# Substitutions in a nanobody designed against acyl carrier protein

The target was the acyl carrier protein of *Phytoplasma mali*.

Target sequence: MIFQKIQEFIAEQLSIDKNNIKLESDLKEDLGIDSIDAVGLIIKIEEFFKLEVSDETLQKFKNVKDILEYIQQHVDNYDYLEKK

Starting nanobody (VHH), numbered sequentially along the chain: EVQLVESGGGLVQPGGSLRLSCAASGFTSIRYSIIHWVRRAPGKGEELVARILVVLRETYYADSVKGRFTISADISKNTAYLQMNSLRVEDTAVYYCARLDLLLPVRTGGPFEFHWGQGTLVTVSS

Folding the sequences together gives this model.
């Protein structure tokens, strides 16, 4: 499940409880993500979901929902299943 | 196997300029790297001069060089640069680039490691 995986990556990157991470969580103000954390998170997302996130797109992410919607638009279920 | 090669050092008069280069060889892009310029003057330890988080172009400068030095990177050439203007005698040092790659630990499960170049000498003297 995409959202659960995003929660796992954020929790791993920040060493926090994943259950405190919600779709409406602001990356900077609620979760305290700094620039190095943001790059580390995006690396995990790109490697797992097999996508590339542009520098411009990275700057537009404000909350967890923005990340979820981006992944849903650029990765569908058949990329998981059909490329195997 | 991956090497960092500094170049551009030399002798320059006070007030002059130099541009240092740090070329990363091999297949690993600097896109997800933090590139540091570190200098060691005689009788001093290491001083972080500047760093750049390449993908975001986010920079830091030591107070001693702010306004005079500019760090940059060109991902397509796999090279980082330090433009040094208004040089002073106290800028005399061996300048090293150092690379911390953020991508490799995700792929390999290994630790974050710094990789260092061999250094390039900058001498600012009349």
């Amino acid at each position: 499940m995409i959202f659960q995986k995003i929660q796992e990556f954020i929790a791993e990157q920040l060493s926090i409880d994943k259950n405190n991470i919600k779709l409406e969580s602001d990356l900077k103000e609620d979760l305290g993500i700094d620039s190095i954390d943001a790059v580390g998170l995006i690396i995990k997302i790109e490697e797992f979901f097999k996508l590339e996130v542009s520098d411009e797109t990275l700057q537009k992410f404000k909350n967890v929902k923005d990340i979820l919607e981006y992944i849903q638009q650029h990765v569908d279920n058949y990329d998981y299943l059909e490329k195997k | 196997e991956v090497q960092l090669v500094e170049s551009g050092g030399g002798l320059v008069q006070p007030g002059g300029s130099l541009r240092l280069s740090c070329a990363a060889s091999g297949f690993t892009s600097i896109r997800y790297s933090i590139i540091h310029w570190v200098r060691r003057a005689p009788g001093k330890g290491e001083e972080l001069v500047a760093r750049i988080l390449v993908v975001l172009r986010e920079t830091y400068y030591a107070d001693s060089v702010k306004g005079r030095f500019t760090i940059s990177a060109d991902i397509s050439k796999n090279t980082a640069y330090l433009q040094m203007n208004s040089l002073r005698v106290e800028d005399t040092a061996v300048y090293y680039c150092a690379r911390l790659d953020l991508l490799l630990p995700v792929r390999t499960g290994g630790p974050f490691e710094f990789h260092w170049g061999q250094g390039t000498l900058v001498t600012v003297s009349s």

All structures and changes in binding were predicted computationally, and none was confirmed by measurement.

## Round 1: L53F

Introduced into the starting binder, L53F was a predicted setback for binding. The CDR2 leucine had rested against target S35, I36 and V39, whereas the phenylalanine variant could not be placed reliably. Both side chains are hydrophobic, so the ring's size or shape was the likely problem. The starting design was kept.

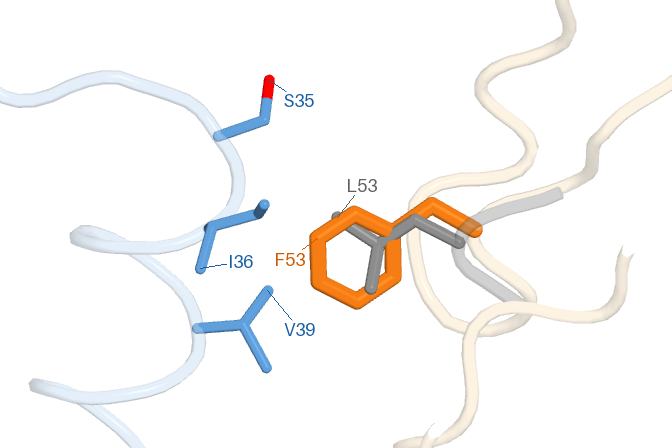
L53F beside target S35, I36 and V39, with the old side chain in gray, the new one in orange and target residues in blue. The close-ups each come from a single predicted structure, whose polar contacts are dashed; the text counts only contacts that most of the models share.

## Round 2: L53D and E58R

Introducing L53D and E58R gave a decline in predicted binding, and neither was kept. In CDR2, L53 had met a largely nonpolar patch and E58 had hydrogen-bonded to target S35. The variant's binding mode was uncertain. Placing a charge against target I36 and V39 or disrupting the hydrogen bond could each have been costly.

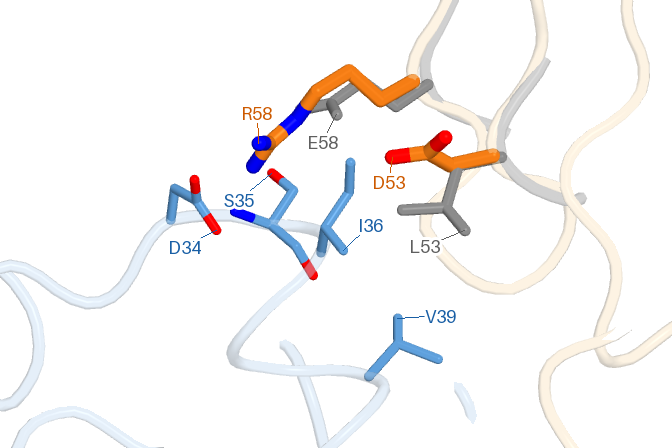
L53D and E58R laid onto the earlier design's pose, near target D34, S35, I36 and V39.

## Round 3: V106F and F114Y

Introduced into the starting design, V106F and F114Y produced a computed gain in binding, and both were carried forward. In CDR3, V106 had reached only target I43, while F106 spread across I36, V39, G40 and I43. Glycine has no side chain, so target G40 plausibly left room for a ring to lie against the helix. Binder position 114 made no lasting contact in either form, although a contribution could not be excluded.

Elsewhere, binder R31 exchanged its salt bridge to target D55 for bridges to E46 and E52. Binder I34 lost contact with target I36, as did binder L103 with target E47.

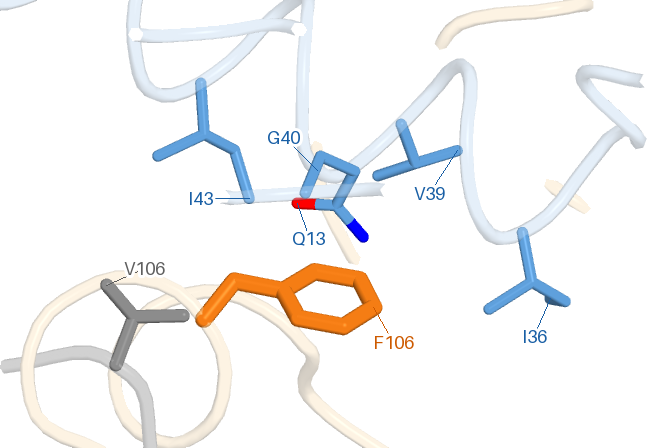
V106F, with the old binder laid onto the new pose, near target Q13, I36, V39, G40 and I43.

## Round 4: I30L and P105A

As far as predicted binding went, I30L with P105A was beneficial, and the pair joined the best design so far. Neither position 30 in CDR1 nor 105 in CDR3 engaged the target consistently, before or after, and binder F106 lost its contact with target I43. The contacts did not explain the gain.

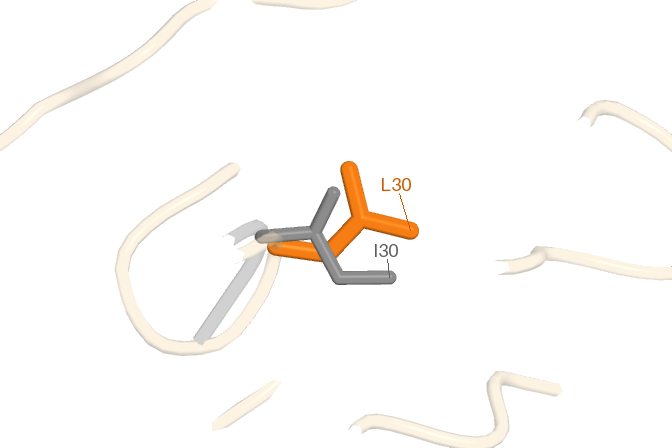
I30L, with no target residue close enough to be drawn.

## Round 5: R31Y and L103K

In silico, R31Y with L103K lowered affinity sharply, and both were discarded. Binder R31 had formed salt bridges with target E46 and E52 and a hydrogen bond to the backbone of target V53. The tyrosine merely grazed target S54 and D55. In CDR3, K103 still lay against target I43, as the leucine had, but binder V55 and L56 lost contact with target I42.

Removing a positive charge from an acidic patch was a plausible cause, though setting a lysine beside a hydrophobic residue may also have contributed.

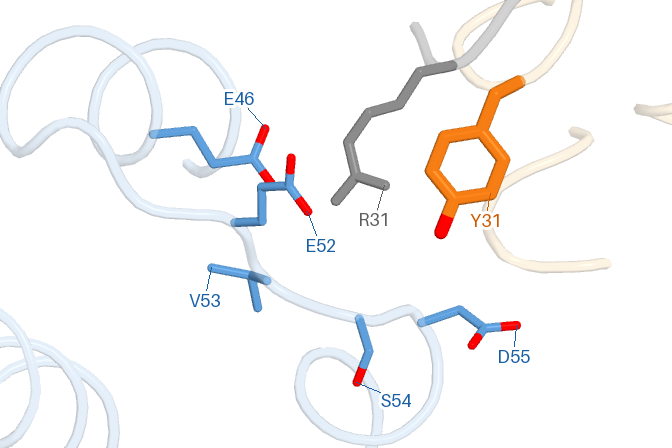
R31Y near target E46, E52, V53, S54 and D55.

## Round 6: L53N and F112I

Placed in the best design so far, L53N and F112I were predicted to be strongly unfavorable to binding and were not kept. Binder L53 had contacted target S35 and V39, while F112 in CDR3 had only brushed target I36. No dependable model of the new complex emerged. A polar residue at 53 may have suited the patch poorly, but its effect could not be separated from that of F112I.

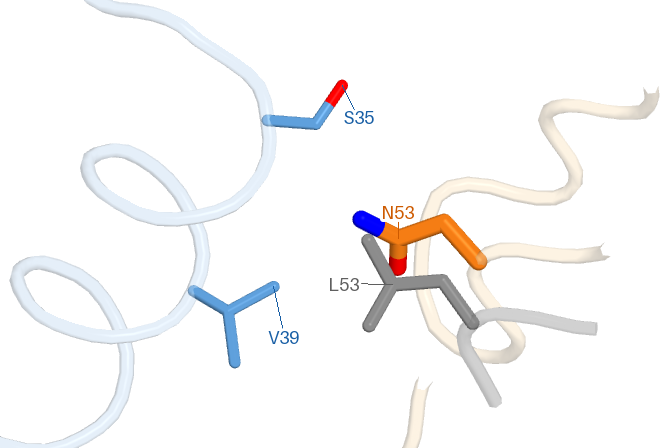
L53N near target S35 and V39.

## Round 7: L56I

Introduced into this binder, L56I was a setback for modelled binding, so the leucine stayed. By this stage, L56 in CDR2 sat among target S35, V39, I42 and L58. Isoleucine gave up that packing and made only a backbone hydrogen bond to target Q59. Because the two residues are isomers, the result suggested that shape mattered here as well as hydrophobicity.

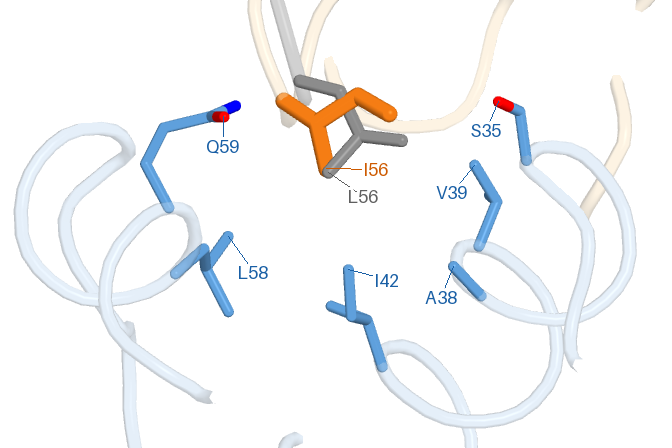
L56I near target S35, V39, I42, L58 and Q59.

## Round 8: L56M

Introducing L56M led to a decline in predicted binding, and it was set aside. Methionine touched only target A38 in place of the leucine's broader patch. Its flexible, unbranched chain apparently filled the site less well.

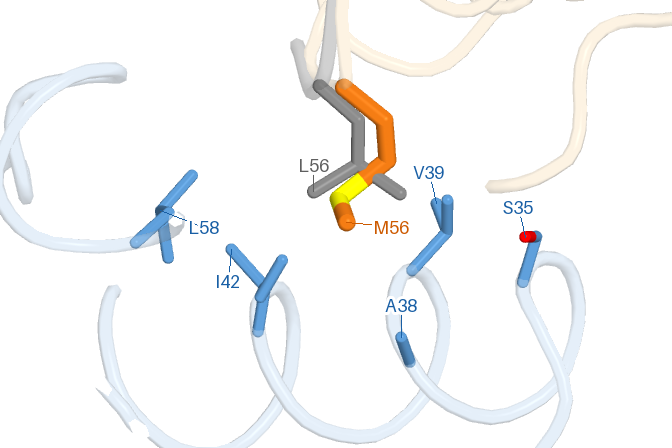
L56M near target S35, A38, V39, I42 and L58.

## Round 9: L56Y and L102K

Introduced into the best design so far, L56Y and L102K produced a large computed loss in binding and were rejected. Both removed a leucine from the hydrophobic interface, where L102 in CDR3 had covered target I36 and V39. The variant could not be positioned with confidence, so crowding by the tyrosine and burial of the lysine's charge remained only possibilities.

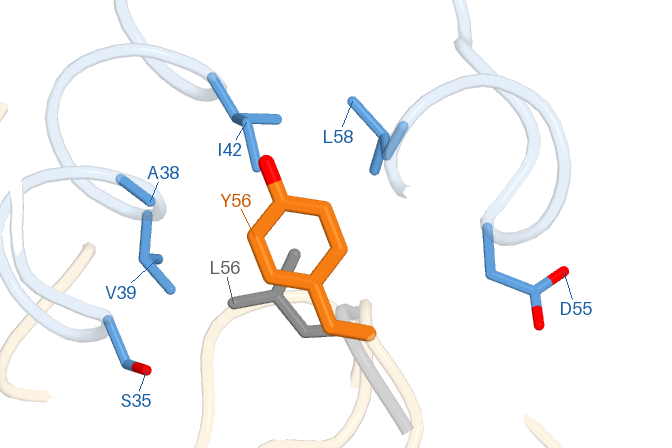
L56Y laid onto the earlier design's pose, near target S35, V39, I42, D55 and L58.

## Round 10: R57Y

For predicted binding to the target, R57Y was beneficial, and it was carried forward. The CDR2 arginine had both leaned on target D55 and formed a salt bridge with it. Tyrosine preserved the packing without the charge, and neighboring binder L56 gained a backbone hydrogen bond to target Q59. The salt bridge thus seemed dispensable, perhaps because such pairs often recover little more than the cost of shedding water.

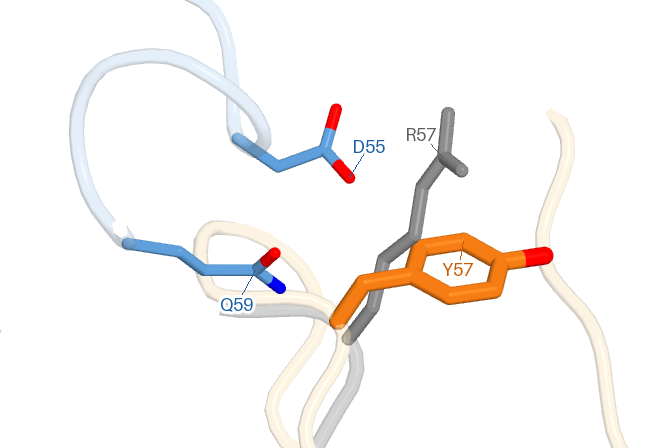
R57Y near target D55 and Q59.

## Round 11: L53V

In silico, L53V raised affinity for the target, and it entered the best design so far. Valine only skimmed target S35 and V39, which the leucine had pressed against, so added contact did not account for the gain. Together with the phenylalanine, aspartate and asparagine variants, this suggested that binder position 53 was best served by a small nonpolar side chain, possibly because it let nearby residues settle.

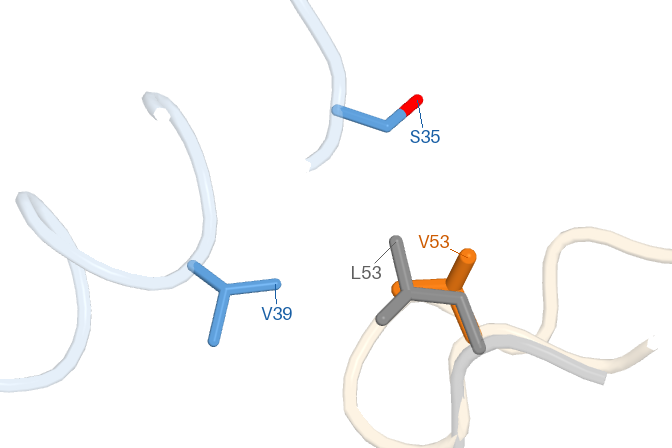
L53V near target S35 and V39.

## Round 12: Y32F and L102K

When modelled in the best design so far, Y32F and L102K appeared strongly unfavorable to binding, and neither was retained. In CDR1, Y32 had lain against target V39 and I43 and hydrogen-bonded to E46. Phenylalanine kept the packing and added target I42, but lacked the hydroxyl for that bond. Binder K102 extended the leucine's contacts to target G40 and I43, while binder L56 lost its hold on target I42, L58 and Q59.

Wider contact at the substituted positions evidently did not compensate. The missing hydrogen bond, a charge on a nonpolar surface, or both could have been responsible.

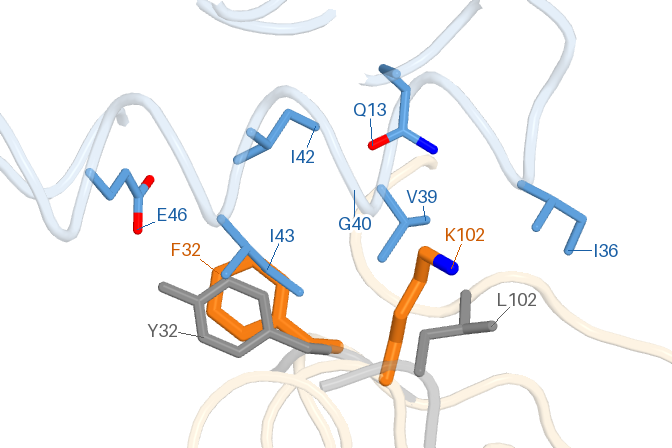
Y32F and L102K near target I36, V39, G40, I42, I43 and E46.

## Round 13: V55M and R107Y

Introduced into this binder, V55M and R107Y were a predicted setback for binding and were dropped. In CDR2, M55 kept the valine's contacts with target V39 and I42 and reached target L58. Binder L56, however, lost target I42 and L58, suggesting competition for the same surface. In CDR3, Y107 replaced the arginine's salt bridge to target E47 with a hydrogen bond and packing. Either change could have caused the decline.

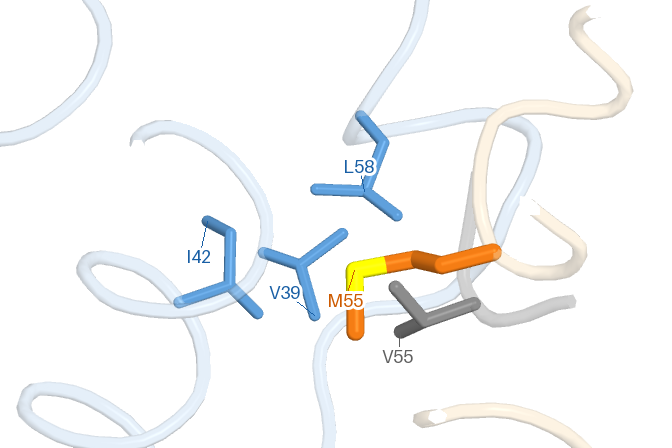
V55M near target V39, I42 and L58.

## Round 14: Y32V

Introducing Y32V gave a steep decline in computed binding, so the tyrosine remained. Valine still touched target V39 and I43 but could not hydrogen-bond to E46, and binder V55 came away from target V39 and I42. This single substitution pointed to the importance of the tyrosine itself, probably through its hydroxyl, its ring or both.

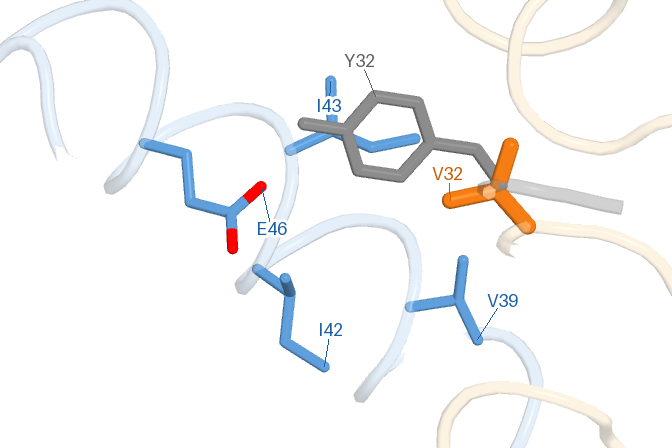
Y32V near target V39, I42, I43 and E46.

## Round 15: Y32M and F106Y

Introduced into the best design so far, Y32M and F106Y produced a large predicted loss in binding and were not adopted. Binder M32 maintained contact with target V39 and I43 but lost the bond to E46. Binder F106 had by now rested on target Q13, I36 and G40. Its replacement hydrogen-bonded to Q13 and the I36 backbone and lay against G40 and I43. Binder L56 again lost target I42, L58 and Q59.

The new hydrogen bonds did not rescue the pair. Round 14 made the loss of Y32 a likely contributor, though it was not isolated here.

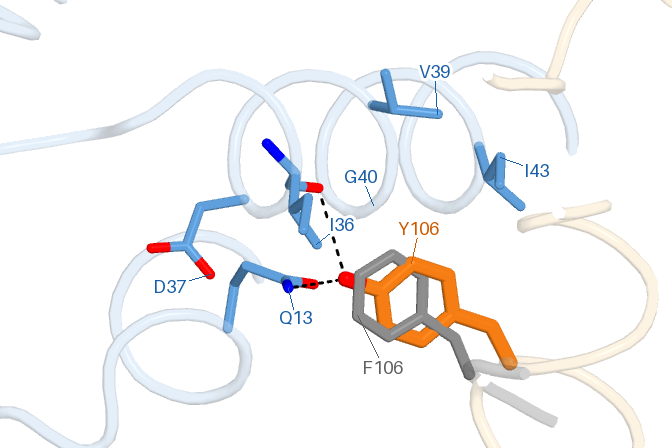
F106Y near target Q13, I36, G40 and I43.

## Round 16: Y32I

As far as modelled binding went, Y32I was highly detrimental, and it was discarded. Of the tyrosine's partners, isoleucine retained only target I43, losing V39 and E46. Every replacement at binder position 32 had removed the hydrogen bond to E46 and accompanied a large predicted loss, which suggested that hydrophobic contact alone was insufficient there.

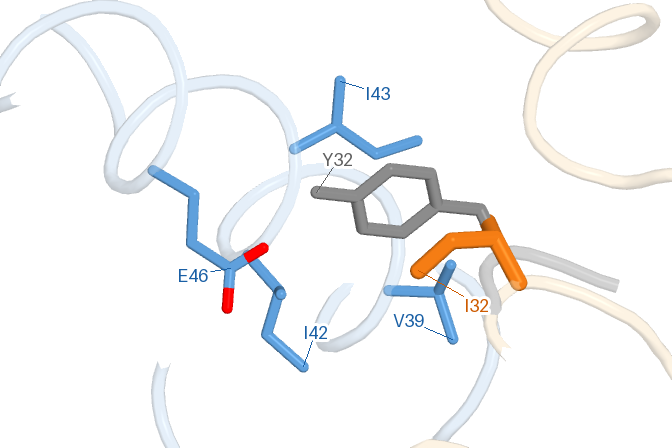
Y32I near target V39, I42, I43 and E46.

## Round 17: L103I and F106Y

In silico, L103I with F106Y lowered affinity, and neither was kept. Binder I103 contacted target I43 just as the leucine had. Binder Y106 hydrogen-bonded to target Q13 and covered G40 and I43 but no longer I36, and binder V55 lost target V39. A hydroxyl may have suited this mostly nonpolar patch poorly, or the altered branching at 103 may have been costly.

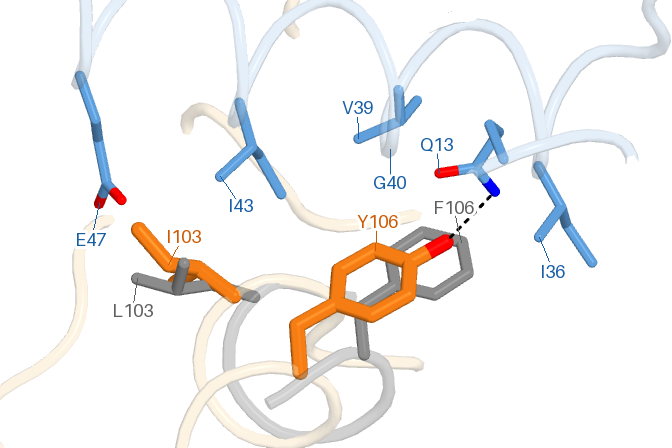
F106Y and L103I near target Q13, I36, G40, I43 and E47.

## Final design

The best design overall came from round 11 and carried I30L, L53V, R57Y, P105A, V106F and F114Y. It was predicted to bind far better than the starting nanobody, with a confidently modelled interface.

Final sequence: EVQLVESGGGLVQPGGSLRLSCAASGFTSLRYSIIHWVRRAPGKGEELVARIVVVLYETYYADSVKGRFTISADISKNTAYLQMNSLRVEDTAVYYCARLDLLLAFRTGGPFEYHWGQGTLVTVSS

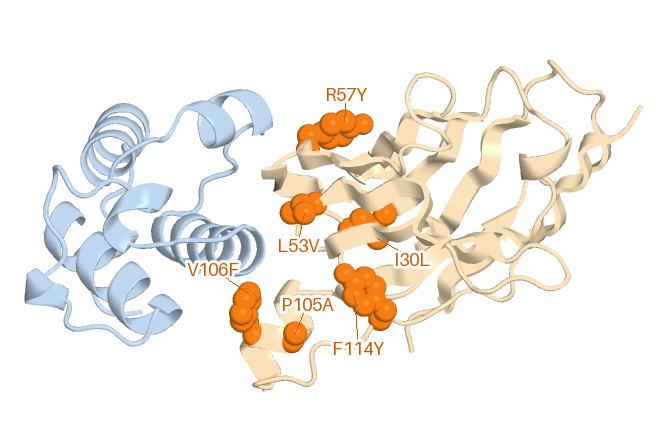
The whole final complex, with the target in pale blue, the binder in pale orange and side chains that differ from the start as orange spheres.

## What the target wants from a binder

The predictions favored nonpolar coverage of the target's helical face at I36, V39, G40, I42 and I43, extending to L58. Binder V55, L56, L102, L103 and F106 supplied most of it. Leucine outperformed isoleucine and methionine at 56, and compact valine was the best residue tried at 53. Phenylalanine at 106 appeared well matched to the surface over target G40, although it arrived together with F114Y.

Around this patch, the favored design met the target's polar residues with complementary side chains. Binder Y32 had the strongest support, combining hydrophobic packing with a hydrogen bond to target E46. Binder R31 and R107 formed salt bridges with target E46 and E47, respectively, and binder E58 hydrogen-bonded to target S35, though these three were changed only in paired substitutions. Not every acidic residue needed an opposite charge, since tyrosine at binder position 57 was preferred to arginine against target D55.

The predictions argued against replacing binder Y32 or L56, or enlarging position 53. With less certainty, they also disfavored polar or charged side chains at 53, 102 and 103, and tyrosine at 106. Extra contacts at one position did not reliably improve predicted binding, particularly when other binder residues lost theirs.